The target was an ImmA/IrrE family metallo-endopeptidase from Eubacterium, or possibly one domain of it. Its site centred on exposed, largely hydrophobic strands, bordered by charged loops and parts of nearby helices.

Target sequence: MYYFISKKVAEIHDEFNINTFPVPIADIEQILIDLDYDIMILPDITKACVIGDTIMMPYAETPEYRRLLAHEVGHIFLHDFNSFRQNPFNTRKCECQAEAFAAYFLIEESLFLEDLKCLYDEELAEKYGVPIEFILFRKTLIDHLAA

The starting design, a 70-residue minibinder: NRIRYMSPEKAAKLQEKFRELEEALEAGDMERARELIKMERGLTEEDILIVYESLRKFIRENPEIFPELQ

Folding the sequences together gives this model.
Amino acid sequence: MYYFISKKVAEIHDEFNINTFPVPIADIEQILIDLDYDIMILPDITKACVIGDTIMMPYAETPEYRRLLAHEVGHIFLHDFNSFRQNPFNTRKCECQAEAFAAYFLIEESLFLEDLKCLYDEELAEKYGVPIEFILFRKTLIDHLAA
Amino acid sequence: NRIRYMSPEKAAKLQEKFRELEEALEAGDMERARELIKMERGLTEEDILIVYESLRKFIRENPEIFPELQ
């Protein structure tokens, strides 16, 4: 449960007018551009990375690409890439936090809770435009105190 | 290989960092290579080499964006 991350995500959704699900890839990329990054795809790499001010994305099917982009947005808002990437003690925590950020960012909680009443996991994955495994991960982040 | 968004200033910075990466790899300086490639934990030597070769190919294929690579 990452309450502080979910609150940060809500602020970002408001700041960048993210209110459509699935979140359009162009909207995610625009956040990165507004934060002064360039983006390119290198189809042979398997992991996203940053060199200079350019984000290198792997080729991926649209649901996975959306997840990977949101994960990188998480690093930017929660972490200073230079500081955290150079500190091995914090790297595992930072990756866990960025993945949680991506889950809250791509799958809004109040909408998700309503959808869970009537949609199967495959339908949820299609609606939010993410891999089905990511739906399973998002379920682990639900705030049960609000239910 | 696809450019989503690239400014001339960032293309120049990318070329500079690529030359630094190339120098590090020629010297066997893998710690420097890891500093130049900001990636999630678990970056292997193979990951670094794949990134290097993929970026090298991309730069060579796009001389209009990256006019000199030496």

The binder's N-terminal strand paired with the target's backbone at I39 and I41. Its first helix lay across target I51, T54 and M56 and reached the acidic D36, D38 and D53. A binder loop, residues 37 to 41, ran alongside target C49 and V50, while the third helix covered target M40, L42 and I45.

All structures were computer models, and the effects on binding were predicted from them rather than measured. Each step made a pair of swaps in the binder and was compared with the current lead, the best design up to that point.

## Step 1: K17M+V51W

K17M+V51W gave a large predicted loss and was discarded. Binder M17 rested against target I51 as the lysine had, and binder W51 met the same target residues as the valine, I45 and C49. The contacts alone did not explain the drop, although tryptophan may have been too bulky for a space that suited valine.

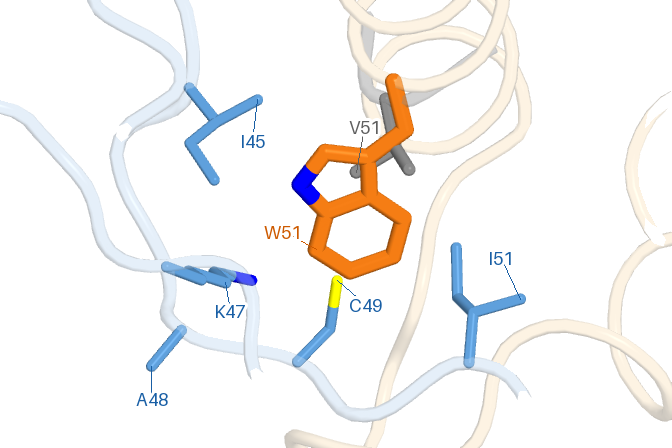
V51W near target I45, K47, C49 and I51, with the old side chain in gray, the new one in orange and target residues in blue. Dashes in these pictures mark polar contacts in a single prediction; only those that persist from model to model count as bonds in the text.

## Step 2: I3V+L14M

With I3V+L14M, predicted binding was weaker, and the starting design stayed the lead. Binder V3 made firmer contact with target I39, and M14 kept the leucine's partners, target I51, T54 and M56. However, binder Y5 lost its backbone hydrogen bond to target I39, so looser strand pairing may have outweighed the added contact.

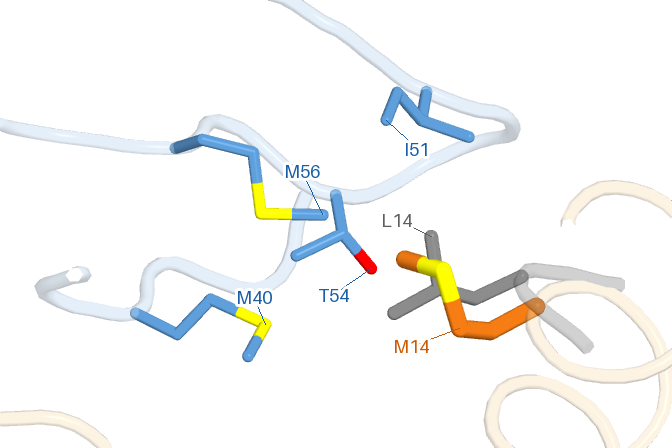
L14M among target M40, I51, T54 and M56.

## Step 3: M6L+E40K

M6L+E40K left the ranking essentially unchanged and was not kept. Binder L6 added target M40 to its contact with D38. Binder E40 had sat close to the like-charged target E95, whereas the lysine lay against target H75. Removing that repulsion might have been expected to help, but the pair showed no net benefit.

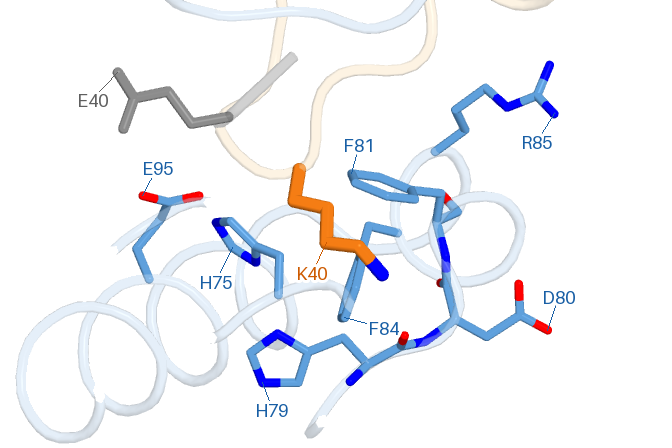
E40K near target H75, F81, F84 and E95.

## Step 4: R4I+G42D

The calculation was indifferent to R4I+G42D, so the lead stood. Binder R4 had formed a salt bridge with target E29, a backbone hydrogen bond with I39, and contacts with I39 and I41. The isoleucine only grazed target I39 and M40, and binder position 42 remained at the fringe of target K47. The contacts did not explain why giving up so much carried no net cost.

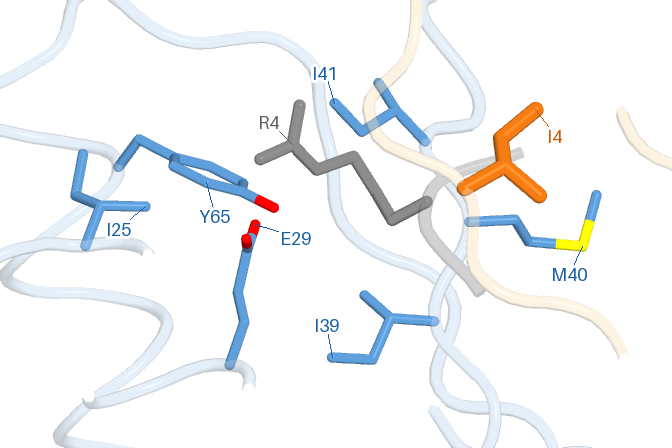
R4I beside target E29, I39, M40 and I41.

## Step 5: S7T+L36I

S7T+L36I produced a predicted gain and became the current lead. Binder T7 kept the serine's backbone hydrogen bond to target D38, and I36, in the second helix, was as marginal to target V50 and I51 as the leucine. With no new contact to credit, one possibility was that the beta-branched side chains steadied the binder's local shape.

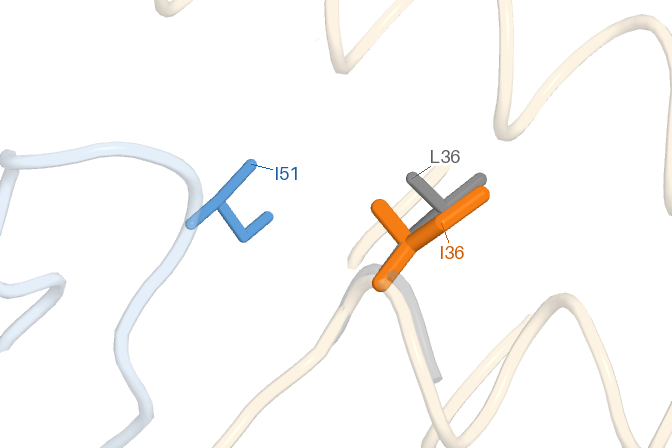
L36I next to target I51.

## Step 6: K10N+K38F

K10N+K38F was strongly disfavored by the calculation and dropped. Binder K10 had stretched across target D36, Y37, D38 and D53, forming a salt bridge with D36. Asparagine hydrogen-bonded to D38 and the D36 backbone, but lacked the charge and reach. Binder F38 kept the backbone bond to target V50 while leaning toward R85. Losing a positive charge in an acidic patch was a plausible cause.

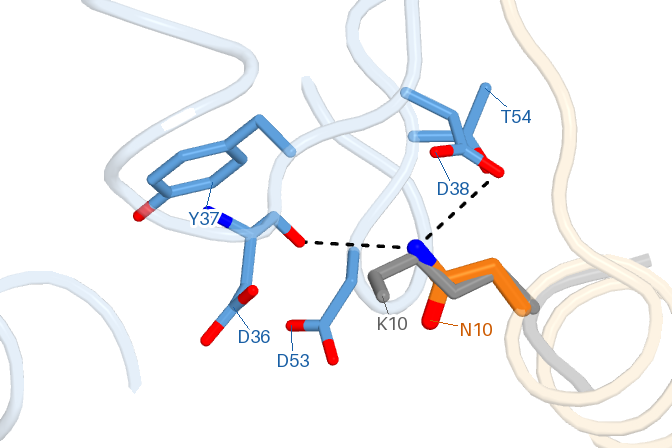
K10N facing target D36, Y37, D38 and D53.

## Step 7: I37Y+K38I

The design carrying I37Y+K38I ranked lower and was set aside. Binder Y37 still covered target C49 and I51, and I38 kept the backbone bond to target V50 while its side chain moved to F81. Farther away, binder Y5 lost its backbone bond to target I39, and R4 left target I41. The loop swaps may have shifted how the whole binder sat.

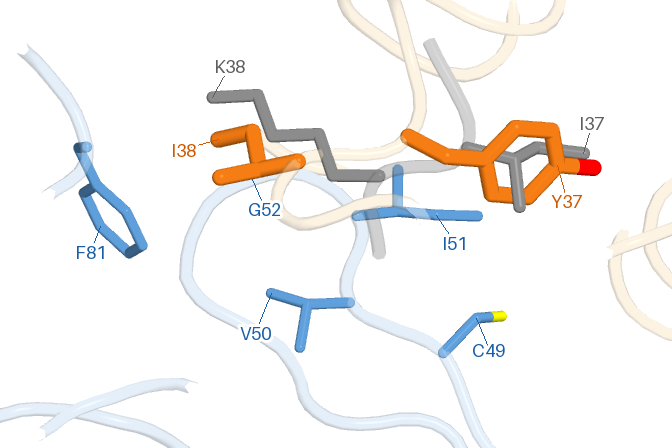
I37Y+K38I with target C49, V50, I51 and F81.

## Step 8: Y5L+L14I

Y5L+L14I was predicted to destabilize the complex severely and went no further. Binder Y5 had contacted target I33 and D38, but the leucine scarcely reached D38. The backbone bonds from binder positions 2, 4 and 5 to target I41 and I39 disappeared, and binder I14 no longer touched target I51. The unpaired strand probably accounted for much of the loss.

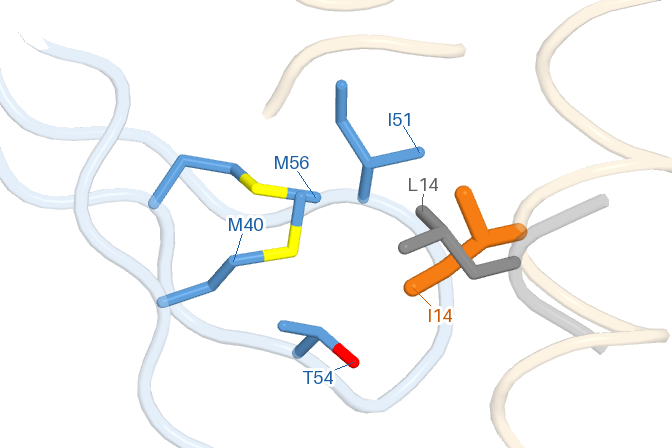
L14I with target M40, I51, T54 and M56.

## Step 9: K13Y+L14F

A predicted loss followed K13Y+L14F, and neither swap was kept. Binder Y13 stayed against target G52 and D53 but could not replace the lysine's salt bridge to D53. Binder F14 traded target M56 for M40, and R4 lost side-chain contact with target I39 and I41. Both the missing charge and a ring wedged into the leucine's space could have contributed.

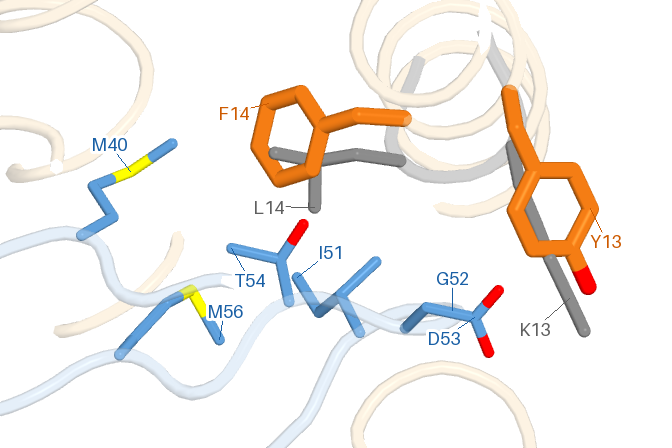
K13Y+L14F against target M40, I51, G52, D53, T54 and M56.

## Step 10: K17S+V51W

For K17S+V51W, predicted binding was much weaker, leaving the lead in place. Binder S17 was too short to cover target I51. Binder W51 added contact with target K47 and a hydrogen bond to its backbone, without rescuing the design. Tryptophan had now appeared in two large losses, which cast suspicion on it, although binder K17 had been replaced both times.

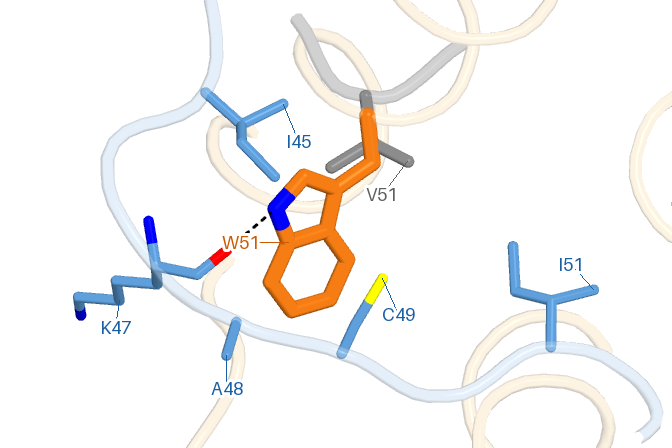
V51W beside target I45, K47, A48 and C49.

## Step 11: K17I+L55M

K17I+L55M ranked below the current lead and was discarded. Binder I17 maintained contact with target I51, and M55 reached I51 as well as M56. Meanwhile binder R4 swung from target I39 and I41 toward Y65, and Y5 lost its backbone bond to target I39. Extra hydrophobic contact from the helix apparently did not make up for a disturbed strand.

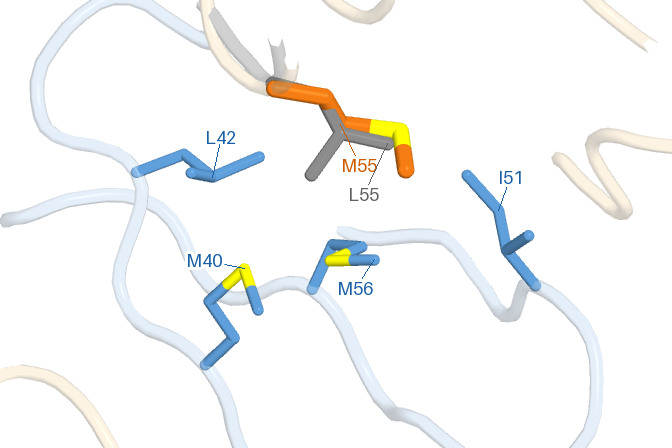
L55M among target M40, L42, I51 and M56.

## Step 12: K13H+S54I

The calculation heavily disfavored K13H+S54I, and the lead was unchanged. Binder H13 offered target D53 a hydrogen bond in place of a salt bridge. Binder I54 spread from target L42 onto D44 and I45, while the neighbouring binder I50 lost its contact with I45. The larger side chain may have crowded this edge, compounding the lost charge.

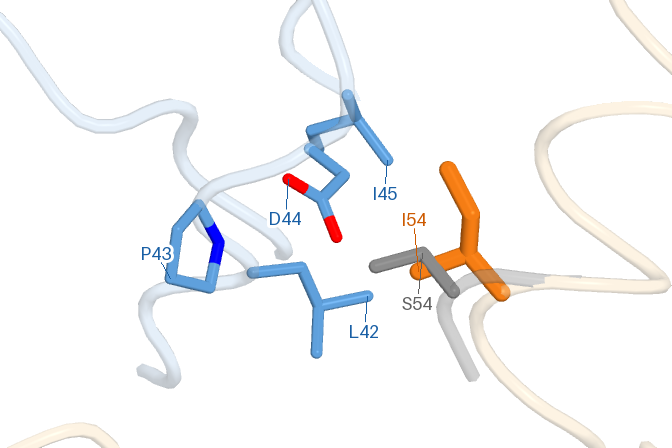
S54I against target L42, P43, D44 and I45.

## Step 13: M6R+K10L

M6R+K10L brought a large predicted loss and was not adopted. Binder R6 left target D38, hydrogen-bonded to the I33 backbone and took over the salt bridge with D36. Binder L10 made only glancing contact with the acidic patch, and R4 and Y5 lost hydrophobic contacts. Supplying the charge from another position did not appear to replace the lysine's fit.

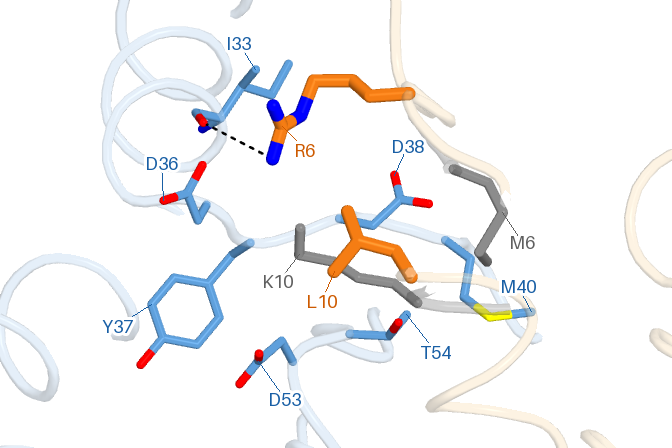
M6R+K10L near target I33, D36, Y37, D38 and D53.

## Step 14: R4I+K57R

R4I+K57R was predicted to stabilize the complex, and both swaps entered the current lead. Binder I4 gave up the salt bridge to target E29, but this time lay against E29, I39 and I41 with its backbone bond intact, as suits a strand-favoring residue. Binder K57 had made no lasting contact, whereas R57 formed a salt bridge with target D44. Since R4I had been part of a neutral pair in step 4, the new bridge was a plausible, though unisolated, source of the gain.

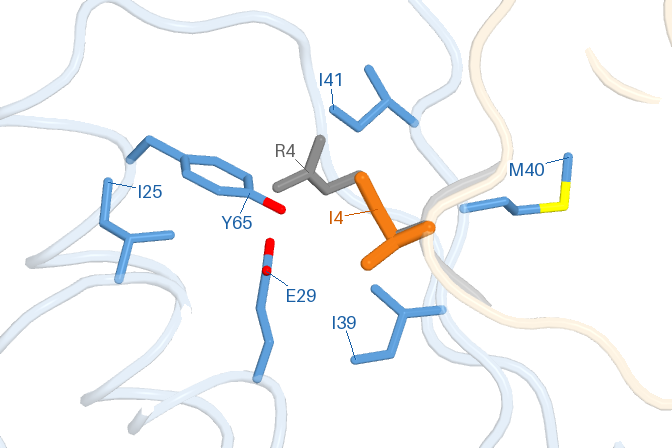
R4I alongside target E29, I39, I41 and Y65.

## Step 15: I4H+K10H

Predicted binding weakened with I4H+K10H, so both were dropped. Binder H4 hydrogen-bonded to target E29 but lost side-chain contact with I39. Binder H10 retained all the lysine's neighbours and hydrogen-bonded to target D36 and D38, yet formed no salt bridge. Added hydrogen bonds seemed a poor exchange for hydrophobic cover and a full charge.

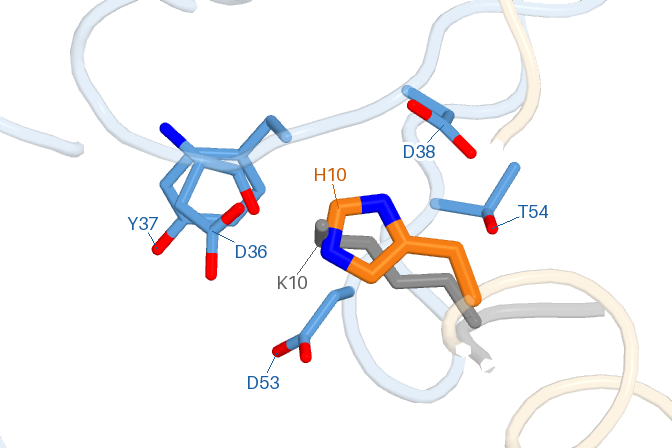
K10H facing target D36, Y37, D38 and D53.

## Step 16: I3M+I36L

I3M+I36L ranked far lower and was abandoned. Binder position 3 lost its faint contact with target I39 and M40, and the restored L36 remained peripheral to target V50 and I51. Binder R2 lost its backbone bond to target I41, and M6 left target M40. The strand's end may have frayed, although the result also fitted the isoleucine at binder position 36 having helped in step 5.

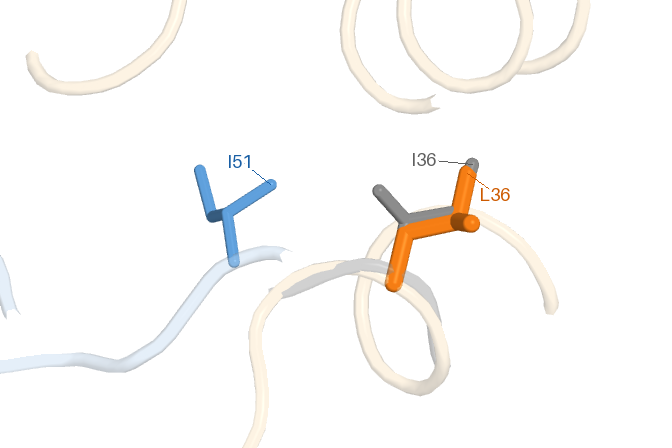
I36L next to target I51.

## Step 17: K10R+I50T

K10R+I50T was disfavored by the calculation, and the lead held. Binder R10 kept a positive charge but moved the salt bridge from target D36 to D38 and lost Y37 and D53. Binder T50 met target D44 and I45 with less hydrophobic surface than isoleucine, and Y5 lost its backbone bond to target I39. Charge alone was perhaps insufficient at position 10, though the threonine could also have been responsible.

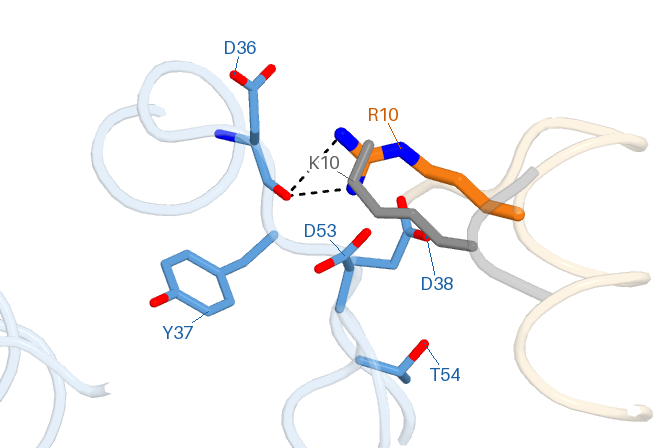
K10R with target D36, Y37, D38 and D53.

## Step 18: K10P+M39H

The outcome of K10P+M39H was a predicted loss, and it was not carried forward. Of the lysine's partners, binder P10 kept only target D38. Binder H39 preserved the methionine's contacts with target K47, A48 and C49 and added a hydrogen bond to the A48 backbone. The emptied acidic patch seemed the likelier cause.

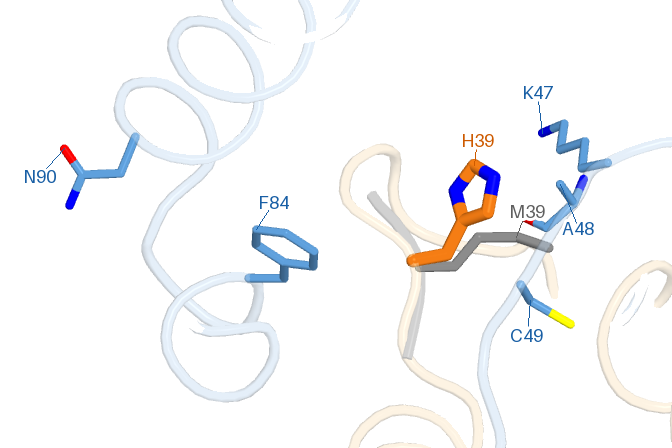
M39H beside target K47, A48 and C49.

## Step 19: M39S+E40H

With M39S+E40H, predicted binding was stronger, and the pair joined the lead. The small binder S39 left target K47, stayed against C49 and hydrogen-bonded to the A48 backbone. Binder H40 removed the like-charge pairing with target E95 and settled against H75 and F81, while binder R41 gained a salt bridge to E95 and contact with K47. Removing the glutamate had brought no net gain in step 3, so the benefit may have depended on the loop resettling as a whole.

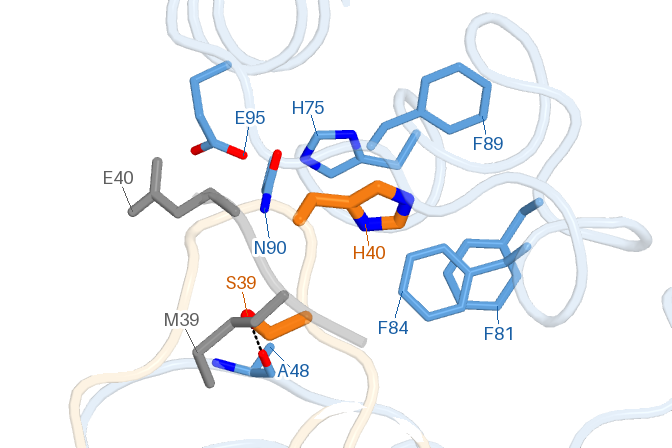
M39S+E40H near target A48, H75, F81 and E95.

## The resulting design

The best design carried R4I+S7T+L36I+M39S+E40H+K57R. It ranked far higher than the start, and its interface was predicted with confidence.

Final sequence: NRIIYMTPEKAAKLQEKFRELEEALEAGDMERAREIIKSHRGLTEEDILIVYESLRRFIRENPEIFPELQ

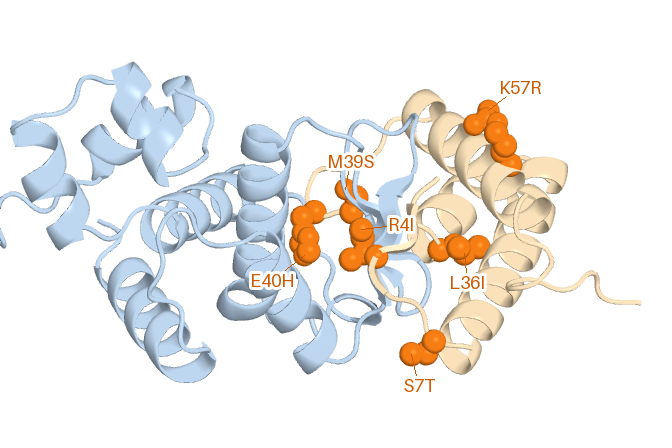
The final complex, with the target in pale blue, the binder in pale orange and side chains that differ from the start as orange spheres.

## What the target wanted

Because swaps always came in pairs, preferences at single positions remained inferences. The predictions favored intact backbone pairing between binder positions 2, 4 and 5 and target I39 and I41, with isoleucine at 3 and 4 and tyrosine at 5. That pairing loosened in several losing designs, even after distant swaps.

On the first helix, the predictions favored lysines at binder positions 10 and 13, facing target D36 and D53. Every design that replaced either ranked lower, including the one with arginine at 10. The same held for binder L14 and K17, which covered target I51.

In and around the loop, the favored arrangement had binder I36 at the margin, I37 over target C49 and I51, and K38 backbone-bonded to target V50. It continued with a small polar residue at 39, histidine at 40 against target H75 and F81, and arginine at 41 paired with target E95.

On the third helix, the predictions favored keeping binder I50, V51 and L55 over target I45, C49 and M56, a small residue at 54, and arginine at 57 for target D44. Binder F58 on target M40 and L42, and binder D47 paired with target K47, were never varied. The changes to avoid were added bulk at binder positions 14, 51 and 54, trading the lysines' salt bridges for neutral hydrogen bonds, and new contacts that came at the expense of strand pairing.